The target is a bacterial oxidoreductase of the short-chain dehydrogenase/reductase family.

Target sequence: MTSTCLITGASSGIGRQLALHYAAKGWTVYAVARSADKLNELAGNSGIIALPLDLTDNAALSSAAQQLVHEGVVLDLVLLNAGTCEYVDAKALDLAAFERTFAINFHAVVAATKYLLPLLKASLTPQLAIVSSMAHFFPFTRAEAYGASKAAVSYFADSLRIDLADTGVSVHLIEPGFVDTPLTQKNDFSMPFLVSVDTACNRIYQGLLSGNSRIRFPRRLGYMLKLLSLLPYNLRNKLAQGMKQ

Starting nanobody, numbered sequentially along the chain: QVQLQESGGGLVQPGGSLRLSCAASGFIDSGSVMSWVRQAPGEGREWVSGIRFLNDVTDYADSVKGRFTIARDNVKNTLYLLMDSLKSDDTAVYYCAKLAPGYFVHYIGGYDSWGQGTQVTVSS

Modelled complex:
């Protein structure tokens, strides 16, 4: 029996490593990203099928999903990892940055869920995994767009888990801290508890294998930020202001 | 919480057929997956087949696909495994098991209820 997954954001970072990892485990992997060239390089690996797609294009996404249905494809895992991060200057708000961030981090996730859900429902143990961030529950400086988008998609995932419980589709929320990827390598600030892509991939793989509804790593950062998020509102705000530098 | 009892095992010649039954006592949630898992002498447990109670979606290990059929009877609260074209490699103890919600079907650690097992021996 060959398990099949679809991974978005598969051309770089965590998504690329997940595609390689699942293929090495004998899975068939539909690797989704915009860059056909990067995906074709990845598809040189056995078991990886390139699916170049702009996830913000609902018609293209719908057509791709319909084609998979026509071919009799069953997805055992849909891993919605595609995302972007644009830091905001609060003194010069760029409304377009918010629109671009939400289009990818939230609206595209909802649309992919809509069109891929029929492919999941045909699986014996279907899993829908949504990559969020610890930023969804702790306010980081300059993260107004990113953090808000991840809070929105986290709420969506949590509500969806409740509403899909009677369908057999399990919903998993993945909450990474800082992971060493091209995206985070552009940061000019300290990233405490930075996690390698390999470690992040293994944590996600093991968490999904074990059926964990929430996969949060690294544990120390997760505990620290969660404890801080539970502080009285004014105290938390004072501490977060102190962390700006 | 669910009690499971397997039956129908025995000695059979290669090419023969058997039907295994698993009687369940207690409530099985409609979202549950029930599986047959086998263990050959000196081997680890191997997933054989599973069925989701909600919609009767089934799946099979490649080693048994086309030869084995999983089925259930809601009225009798019973799971079946119809085994055709049996081979000596099919010799094992066959267990009926219930998968906890959210677990991947091949993860043996996700099964929270197990039967006692029934021996199937395929020998000339």
């Amino acid at each position: 029996m060959t398990s099949t997954c679809l991974i978005t954001g598969a051309s770089s970072g965590i998504g690329r490593q997940l595609a390689l990892h699942y293929a090495a485990k004998g899975w068939t992997v539909y690797a989704v990203a915009r860059s056909a060239d990067k995906l074709n390089e990845l598809a040189g690996n056995s078991g990886i099928i390139a699916l170049p797609l702009d996830l913000t294009d609902n018609a293209a996404l719908s057509s791709a999903a319909q084609q998979l249905v026509h071919e009799g494809v069953v997805l055992d895992l849909v891993l919605l990892n595609a995302g972007t991060c644009e830091y905001v200057d609060a003194k010069a708000l760029d409304l377009a940055a918010f629109e671009r961030t939400f289009a990818i981090n939230f609206h595209a996730v909802v649309a992919a869920t809509k069109y891929l859900l029929p492919l999941l429902k045909a699986s014996l143990t279907p899993q829908l995994a949504i990559v969020s961030s610890m930023a969804h529950f702790f306010p980081f400086t300059r993260a107004e767009a990113y953090g808000a988008s991840k809070a929105a998609v986290s709420y969506f995932a949590d509500s969806l888990r409740i509403d899909l419980a009677d369908t057999g589709v399990s919903v998993h929320l993945i909450e990474p801290g800082f992971v060493d990827t091209p995206l985070t390598q552009k940061n000019d600030f300290s990233m405490p508890f930075l996690v390698s892509v390999d470690t992040a991939c293994n944590r996600i793989y093991q968490g999904l294998l074990s059926g964990n509804s929430r996969i949060r790593f690294p544990r120390r950062l997760g505990y620290m930020l969660k404890l801080l998020s539970l502080l009285p509102y004014n105290l938390r705000n004072k501490l977060a202001q102190g962390m700006k530098q | 919480q669910v009690q499971l009892q397997e039956s129908g095992g025995g000695l059979v010649q290669p090419g023969g057929s058997l039907r295994l039954s698993c009687a369940a006592s207690g409530f099985i949630d409609s979202g549950s997956v029930m599986s047959w898992v086998r263990q050959a002498p000196g081997e680890g447990r191997e997933w054989v087949s599973g069925i989701r109670f909600l919609n009767d979606v089934t799946d099979y290990a490649d080693s048994v696909k086309g030869r084995f059929t999983i089925a259930r009877d809601n009225v009798k609260n019973t799971l079946y495994l119809l085994m055709d074209s049996l081979k000596s490699d099919d010799t094992a103890v066959y267990y009926c098991a219930k998968l906890a919600p959210g677990y991947f079907v091949h993860y043996i650690g996700g099964y929270d209820s197990w039967g006692q097992g029934t021996q199937v021996t395929v020998s000339s």

Every structure and binding outcome described here comes from computational prediction, and none has been measured.

The first trial changes the nanobody's serine 32 to alanine, valine 57 to leucine and proline 101 to lysine. Only Val57 reaches the target, grazing its Lys121 to Leu124 stretch. Does this improve or spoil predicted binding?

It spoils it badly, and the starting design remains the baseline. The model cannot place the variant reliably, so no contacts explain the loss.

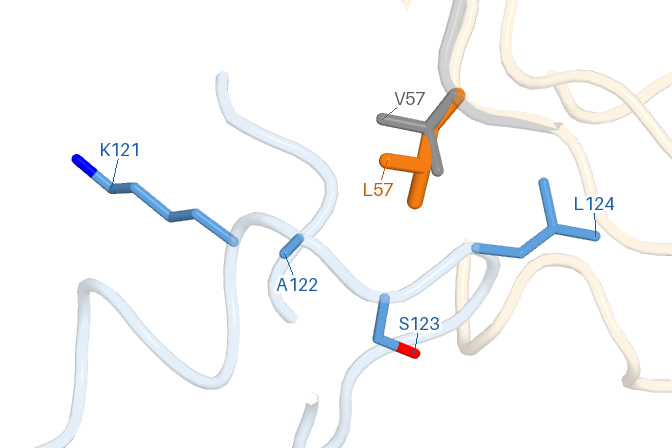
Valine 57 to leucine, overlaid on the earlier pose near target Lys121 to Leu124, with the old side chain gray, the new orange and the target blue. Here and below, any dashes link polar atoms that lie close in one sampled model; only those that persist from model to model count as bonds in the text.

Binder Arg52 hydrogen-bonds to the backbone of target Leu124 and Gly168, while Leu54, Phe104 and Val105 rest against target Thr167, Trp27 and the Leu124–Thr125 pair, respectively. Would changing arginine 52 to tyrosine, leucine 54 to histidine, and both phenylalanine 104 and valine 105 to asparagine improve on the baseline?

No, it is a large predicted setback, with no dependable binding arrangement. Disturbing so many contacts at once probably removes too much support.

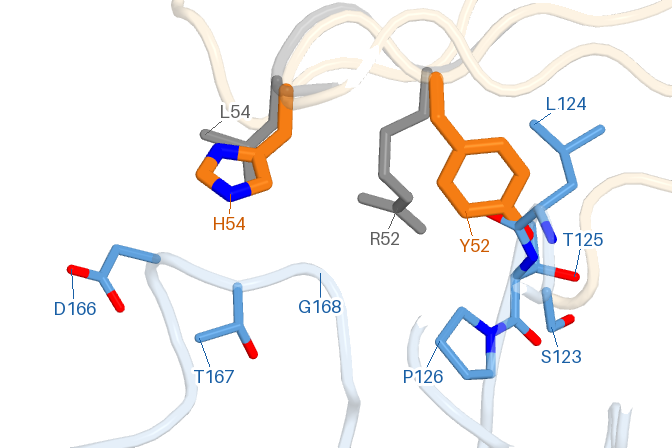
Arginine 52 to tyrosine and leucine 54 to histidine, overlaid on the earlier pose near target Leu124, Thr167 and Gly168.

Three binder valines meet target Leu124, Val57 only lightly. Does predicted binding rise after changing valine 33 to serine, valine 57 to aspartate and valine 105 to histidine?

No, it falls steeply, and the binder's position becomes uncertain. Polar side chains plausibly make poor neighbors for the target's hydrophobic leucine.

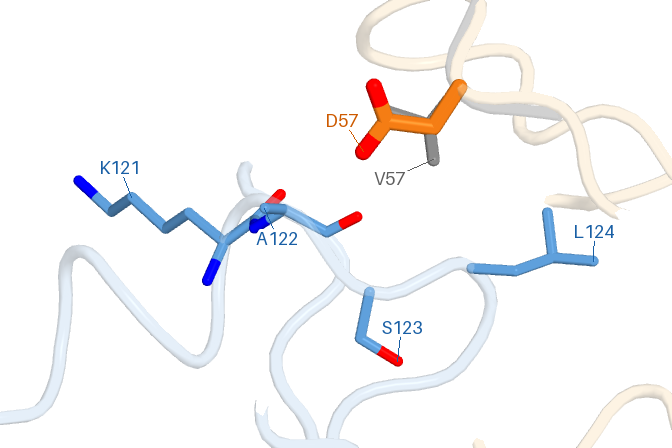
Valine 57 to aspartate, overlaid on the earlier pose near target Lys121 to Leu124.

Binder Val105 lies against target Leu124 and Thr125, and binder Tyr107 against target Leu209 and Ser210. Is predicted binding worse or better with valine 105 to glutamine and tyrosine 107 to phenylalanine?

Neither; it is about the same, and the baseline stays. Gln105 keeps the Leu124 contact and the hydrogen bond from its own backbone to Thr125, adding another bond to that threonine. Phe107 keeps the tyrosine's partners, suggesting the hydroxyl is dispensable. Binder Asp59 now approaches the like-charged target Asp76, which may offset any gain.

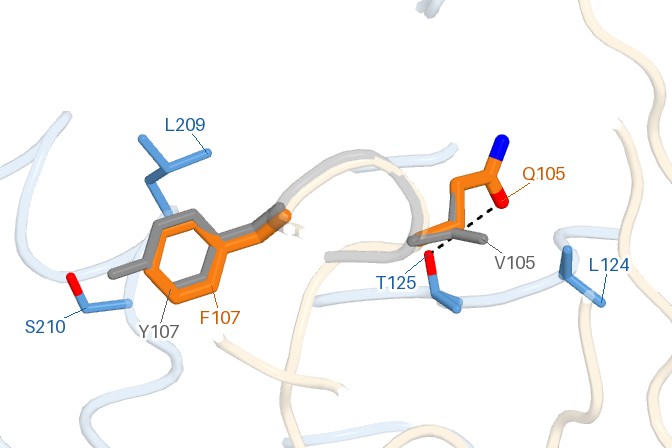
Valine 105 to glutamine and tyrosine 107 to phenylalanine, with target Leu124, Thr125, Leu209 and Ser210.

In the binder's CDR2 loop, Gly50 and Ile51 just brush target Leu124. Do glycine 50 to asparagine and isoleucine 51 to leucine help or harm modelled binding?

They harm it greatly, leaving no trustworthy complex. Position 50 may lack room for a side chain, though neither change is tested alone.

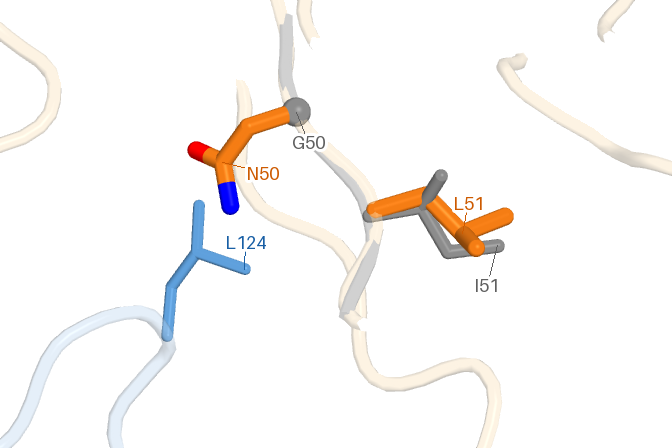
Glycine 50 to asparagine and isoleucine 51 to leucine, overlaid on the earlier pose near target Leu124.

Binder Gly31 has no lasting target contact, while Phe104 leans on target Trp27. Would a variant with glycine 31 to leucine and phenylalanine 104 to asparagine beat the baseline?

Yes, it is a predicted improvement and becomes the baseline. Leu31 reaches target Asp166, while Asn104 only skims Trp27 and nearby residues. Binder Arg52 shifts its packing from target Gly168 to Pro126, Val57 settles against target Ala122, and Val105 loosens its packing on Thr125. The leucine's added contact surface may outweigh the loss of the aromatic ring.

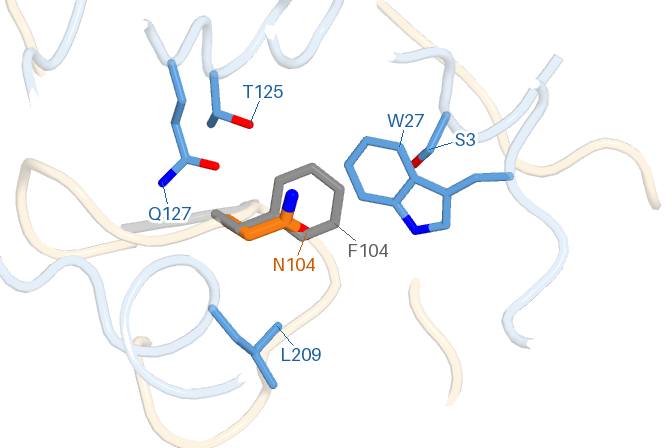
Phenylalanine 104 to asparagine, with target Trp27, Thr125, Gln127 and Leu209.

The next trial changes valine 33 to leucine, leucine 99 to proline, glycine 102 to glutamate and tyrosine 107 to phenylalanine. Val33 and Leu99 graze target Thr125, Gly102 sits near target Gln127, Ser170, His172 and Gly211, and Tyr107 covers target Leu209 and Ser210. Does computed binding go up?

No, it drops sharply, with no reliable placement. Proline could distort the CDR3 loop, or glutamate could crowd a space that suits glycine.

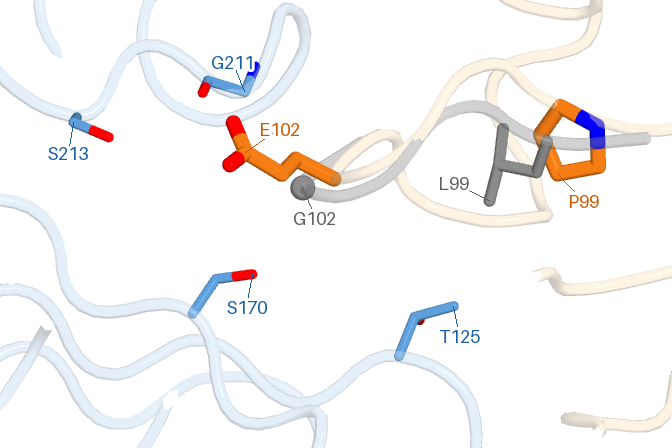
Glycine 102 to glutamate and leucine 99 to proline, with target Thr125, Ser170 and Gly211.

Binder Tyr103 rests on target Ser210, Leu99 brushes target Thr125, and Ser32 and Pro101 have no regular partner. Is predicted binding worse or better with serine 32 to alanine, leucine 99 to isoleucine, proline 101 to lysine and tyrosine 103 to arginine?

Better, and all four changes enter the baseline. Arg103 still lies against Ser210 and now hydrogen-bonds to its backbone, while the other three gain no contacts. Binder Val33 closes on Thr125, and Val57 eases off Ala122. Arginine is a good donor to backbone carbonyls, making the new bond a plausible but unisolated cause.

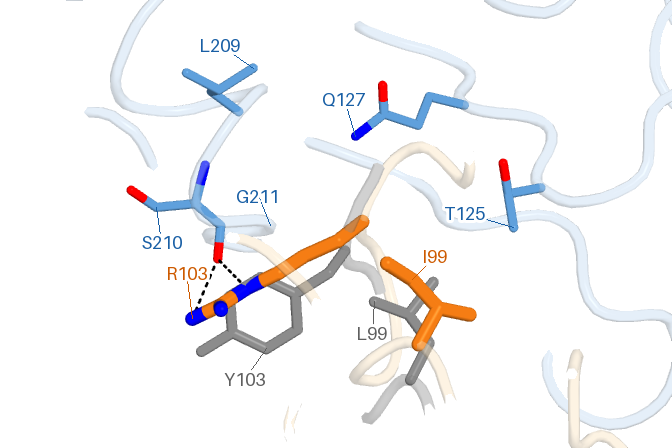
Tyrosine 103 to arginine and leucine 99 to isoleucine, with target Thr125 and Ser210.

Binder Leu54 meets target Thr167, Asn55 and Ile99 skim target Lys121 and Thr125, and Arg103 bonds to target Ser210. Do leucine 54 to aspartate, asparagine 55 to methionine, isoleucine 99 to proline and arginine 103 to asparagine improve or spoil expected binding?

They spoil it severely, despite some added packing elsewhere. Asp54 hardly reaches Thr167, and Met55 and Pro99 make no consistent contact. Asn103 stays against Ser210 but bonds to the backbone of target Gly211 instead. Lost packing at position 54, an acid near target Asp166 and a proline-constrained loop could each contribute.

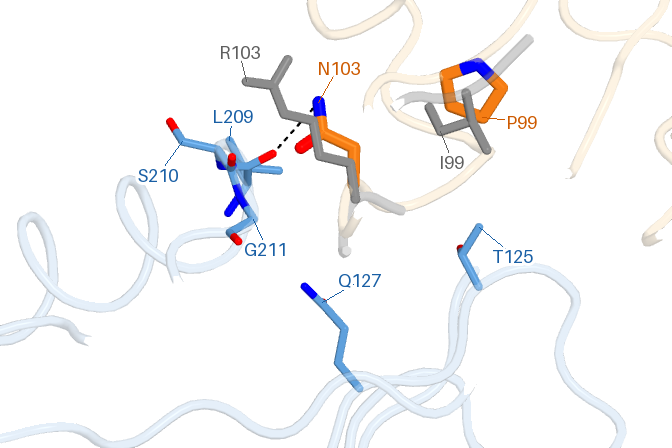
Arginine 103 to asparagine and isoleucine 99 to proline, with target Thr125, Ser210 and Gly211.

Binder Leu31 contacts target Asp166, and Val33 contacts target Leu124 and Thr125. Would changing leucine 31 to glycine and valine 33 to isoleucine be a step forward?

No, a major setback is predicted. Ile33 keeps the valine's partners, but Gly31 loses Asp166. Binder Arg52 rearranges its bonds, and the hydrogen bonds from binder Val105 to target Thr125 and from binder His106 to target Ser3 disappear. The missing leucine or the bulkier isoleucine may shift how the nanobody sits.

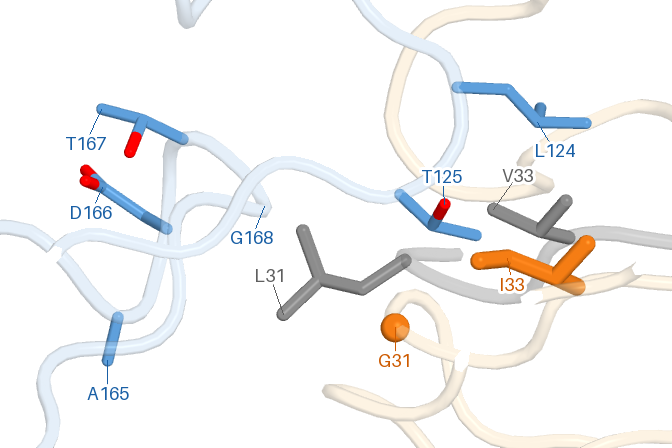
Valine 33 to isoleucine and leucine 31 to glycine, with target Leu124, Thr125 and Asp166.

In the baseline, Arg52 lies against target Leu124 and bonds to the backbone of target Lys121, Ser123 and Thr167, while Tyr107 meets target Leu209. Does predicted binding rise after arginine 52 to isoleucine and tyrosine 107 to leucine?

No, it falls a long way, and no convincing complex emerges. Isoleucine's side chain cannot donate hydrogen bonds, a likely cost, though the lost ring may matter too.

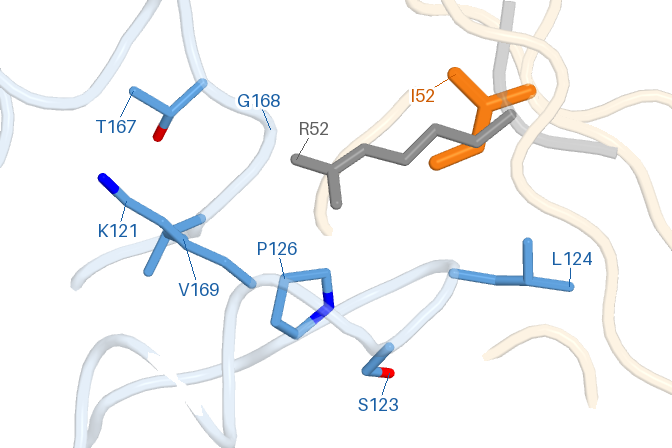
Arginine 52 to isoleucine, with target Lys121, Ser123, Leu124 and Thr167.

Binder Val33, Arg52 and Val105 all press on target Leu124, with Gly50 at its edge. Is modelled binding worse or better with valine 33 to tyrosine, glycine 50 to leucine, arginine 52 to tryptophan and valine 105 to tyrosine?

Far worse, with no settled position for the binder. Four larger side chains probably overfill the space around Leu124.

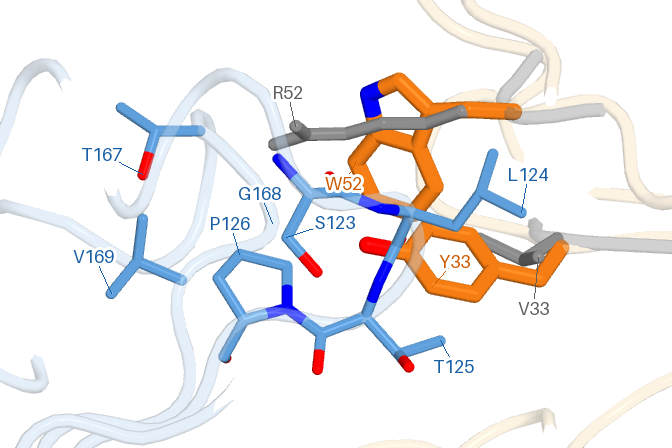
Arginine 52 to tryptophan and valine 33 to tyrosine, overlaid on the earlier pose near target Leu124 and Thr125.

Binder Ser30 has no stable target partner, whereas Arg52 bonds to the backbone of two target loops. Do serine 30 to arginine and arginine 52 to lysine help or hurt predicted binding?

They help, and both join the baseline. Lys52 keeps the Leu124 contact and the backbone bond to Ser123, while Arg30 just reaches target Asp166. With fewer hydrogen bonds, the contacts do not readily explain the gain, though attraction between Arg30 and the aspartate may contribute.

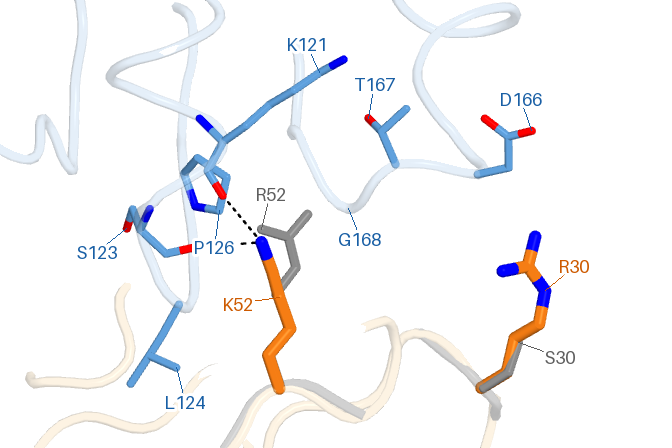
Arginine 52 to lysine and serine 30 to arginine, with target Ser123, Leu124 and Asp166.

Binder Arg30 and Leu31 both meet target Asp166, the arginine only faintly. Would arginine 30 to aspartate and leucine 31 to glycine improve on the baseline?

No, the predicted setback is large. Neither new residue holds on to the target, and binder His106 loses its bond to target Ser3. Glycine removes the packing, and Asp30 may repel Asp166.

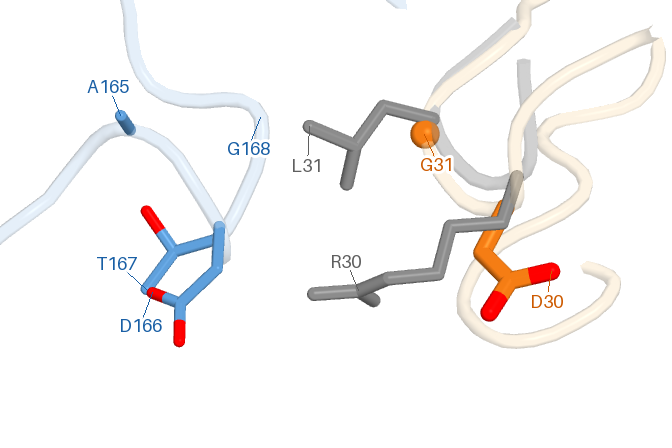
Leucine 31 to glycine and arginine 30 to aspartate, with target Ala165 to Gly168.

Binder Ile51 grazes target Leu124, Val57 grazes target Ala122 and Leu124, and Phe53 has no persistent contact. Does computed binding rise after isoleucine 51 to leucine, phenylalanine 53 to tyrosine and valine 57 to leucine?

Yes, it rises, and all three are carried forward. Leu51 and Tyr53 gain no contacts, but Leu57 now lies along target Ala122, Ser123 and Leu124, so its longer reach is the likeliest reason. Leu51 and Leu57 both appear in earlier losing variants, showing that a poor combination need not condemn each member.

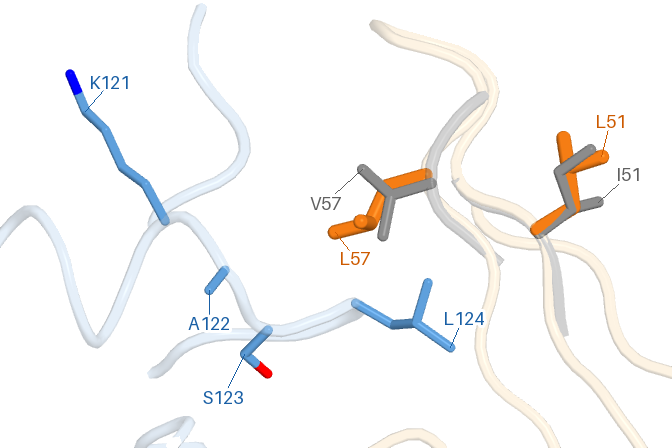
Valine 57 to leucine and isoleucine 51 to leucine, with target Lys121 to Leu124.

Binder Leu31 rests on target Asp166, and Leu57 on target Ala122 to Leu124. Is predicted binding worse or better with leucine 31 to glycine and leucine 57 to valine?

Much worse. Gly31 loses touch with the target, and Val57 merely brushes Ala122 and Leu124. Both replacements appear too short, although their separate costs are unknown.

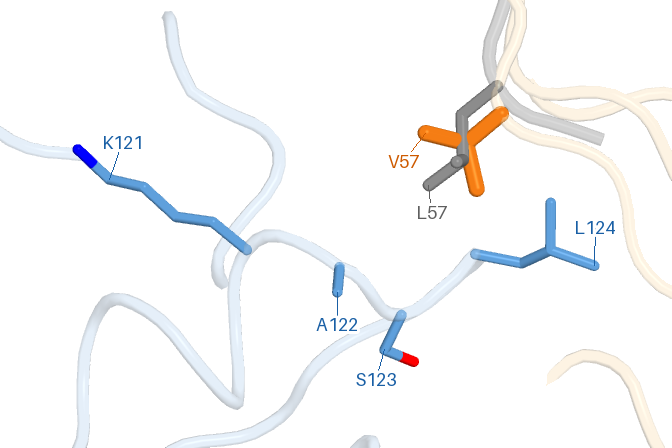
Leucine 57 to valine, with target Lys121 to Leu124.

Binder Leu31 meets target Asp166, Arg103 and His106 bond to target Ser210 and Ser3, and Lys101 has no regular partner. Do leucine 31 to asparagine, lysine 101 to glutamate, arginine 103 to alanine and histidine 106 to glutamine improve or spoil predicted binding?

They spoil it, and the baseline stands. Asn31 keeps Asp166 and bonds to the backbone of target Ala165, Glu101 grazes target Gly211, and Gln106 trades Ser3 for the backbone of target Met1. Ala103 loses the Ser210 bond, and binder Asn104 moves from target Trp27 to Leu209. The new bonds apparently fail to repay the lost ones, but no single cause is clear.

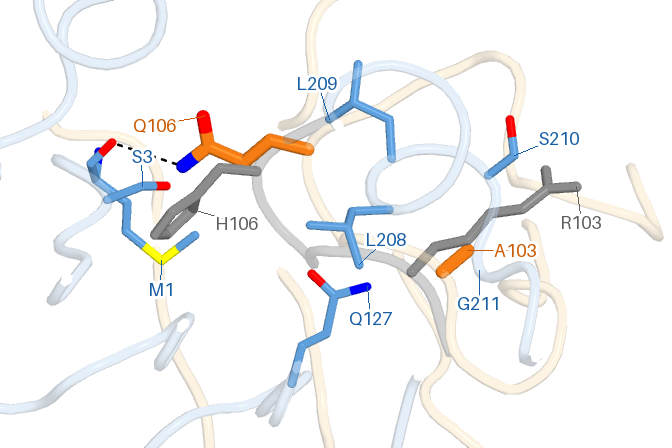
Arginine 103 to alanine and histidine 106 to glutamine, with target Met1, Ser3 and Ser210.

The best design comes from the fifteenth trial and is predicted to bind far better than the start. It carries Arg30, Leu31, Ala32, Leu51, Lys52, Tyr53, Leu57, Ile99, Lys101, Arg103 and Asn104.

Its sequence: QVQLQESGGGLVQPGGSLRLSCAASGFIDRLAVMSWVRQAPGEGREWVSGLKYLNDLTDYADSVKGRFTIARDNVKNTLYLLMDSLKSDDTAVYYCAKIAKGRNVHYIGGYDSWGQGTQVTVSS

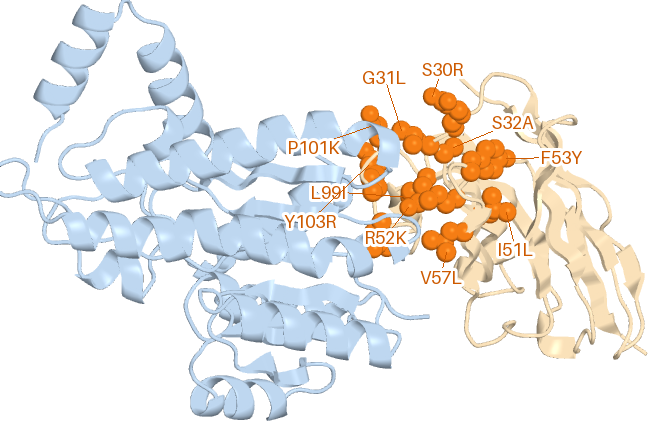
The whole final complex, with the target pale blue, the binder pale orange and side chains that differ from the start as orange spheres.

The predictions favor a binder that surrounds target Leu124 with modest, mostly hydrophobic side chains: Val33, Leu57 and Val105, joined by Asp59. Position 52 suits a long, positive hydrogen-bond donor, lysine or arginine, that reaches the target's backbone. Leucines at 31 and 54 cover target Asp166 and Thr167, perhaps helped by a positive charge at 30. In CDR3, the favored arrangement has Arg103 bonding to target Ser210, Asn104 against Trp27, His106 bonding to Ser3 and an aromatic ring at 107 on Leu209, with the backbones of Gly102 and Val105 bonding to target Gln127 and Thr125.

The predictions disfavor variants that return position 31 to glycine, place several bulky or polar residues around target Leu124, remove the positive charge at 52, enlarge Gly50 or Gly102, put proline at 99, or add an acid at 30 or 54. Because every trial combines changes, these lessons are firmer for the combinations than for any single residue.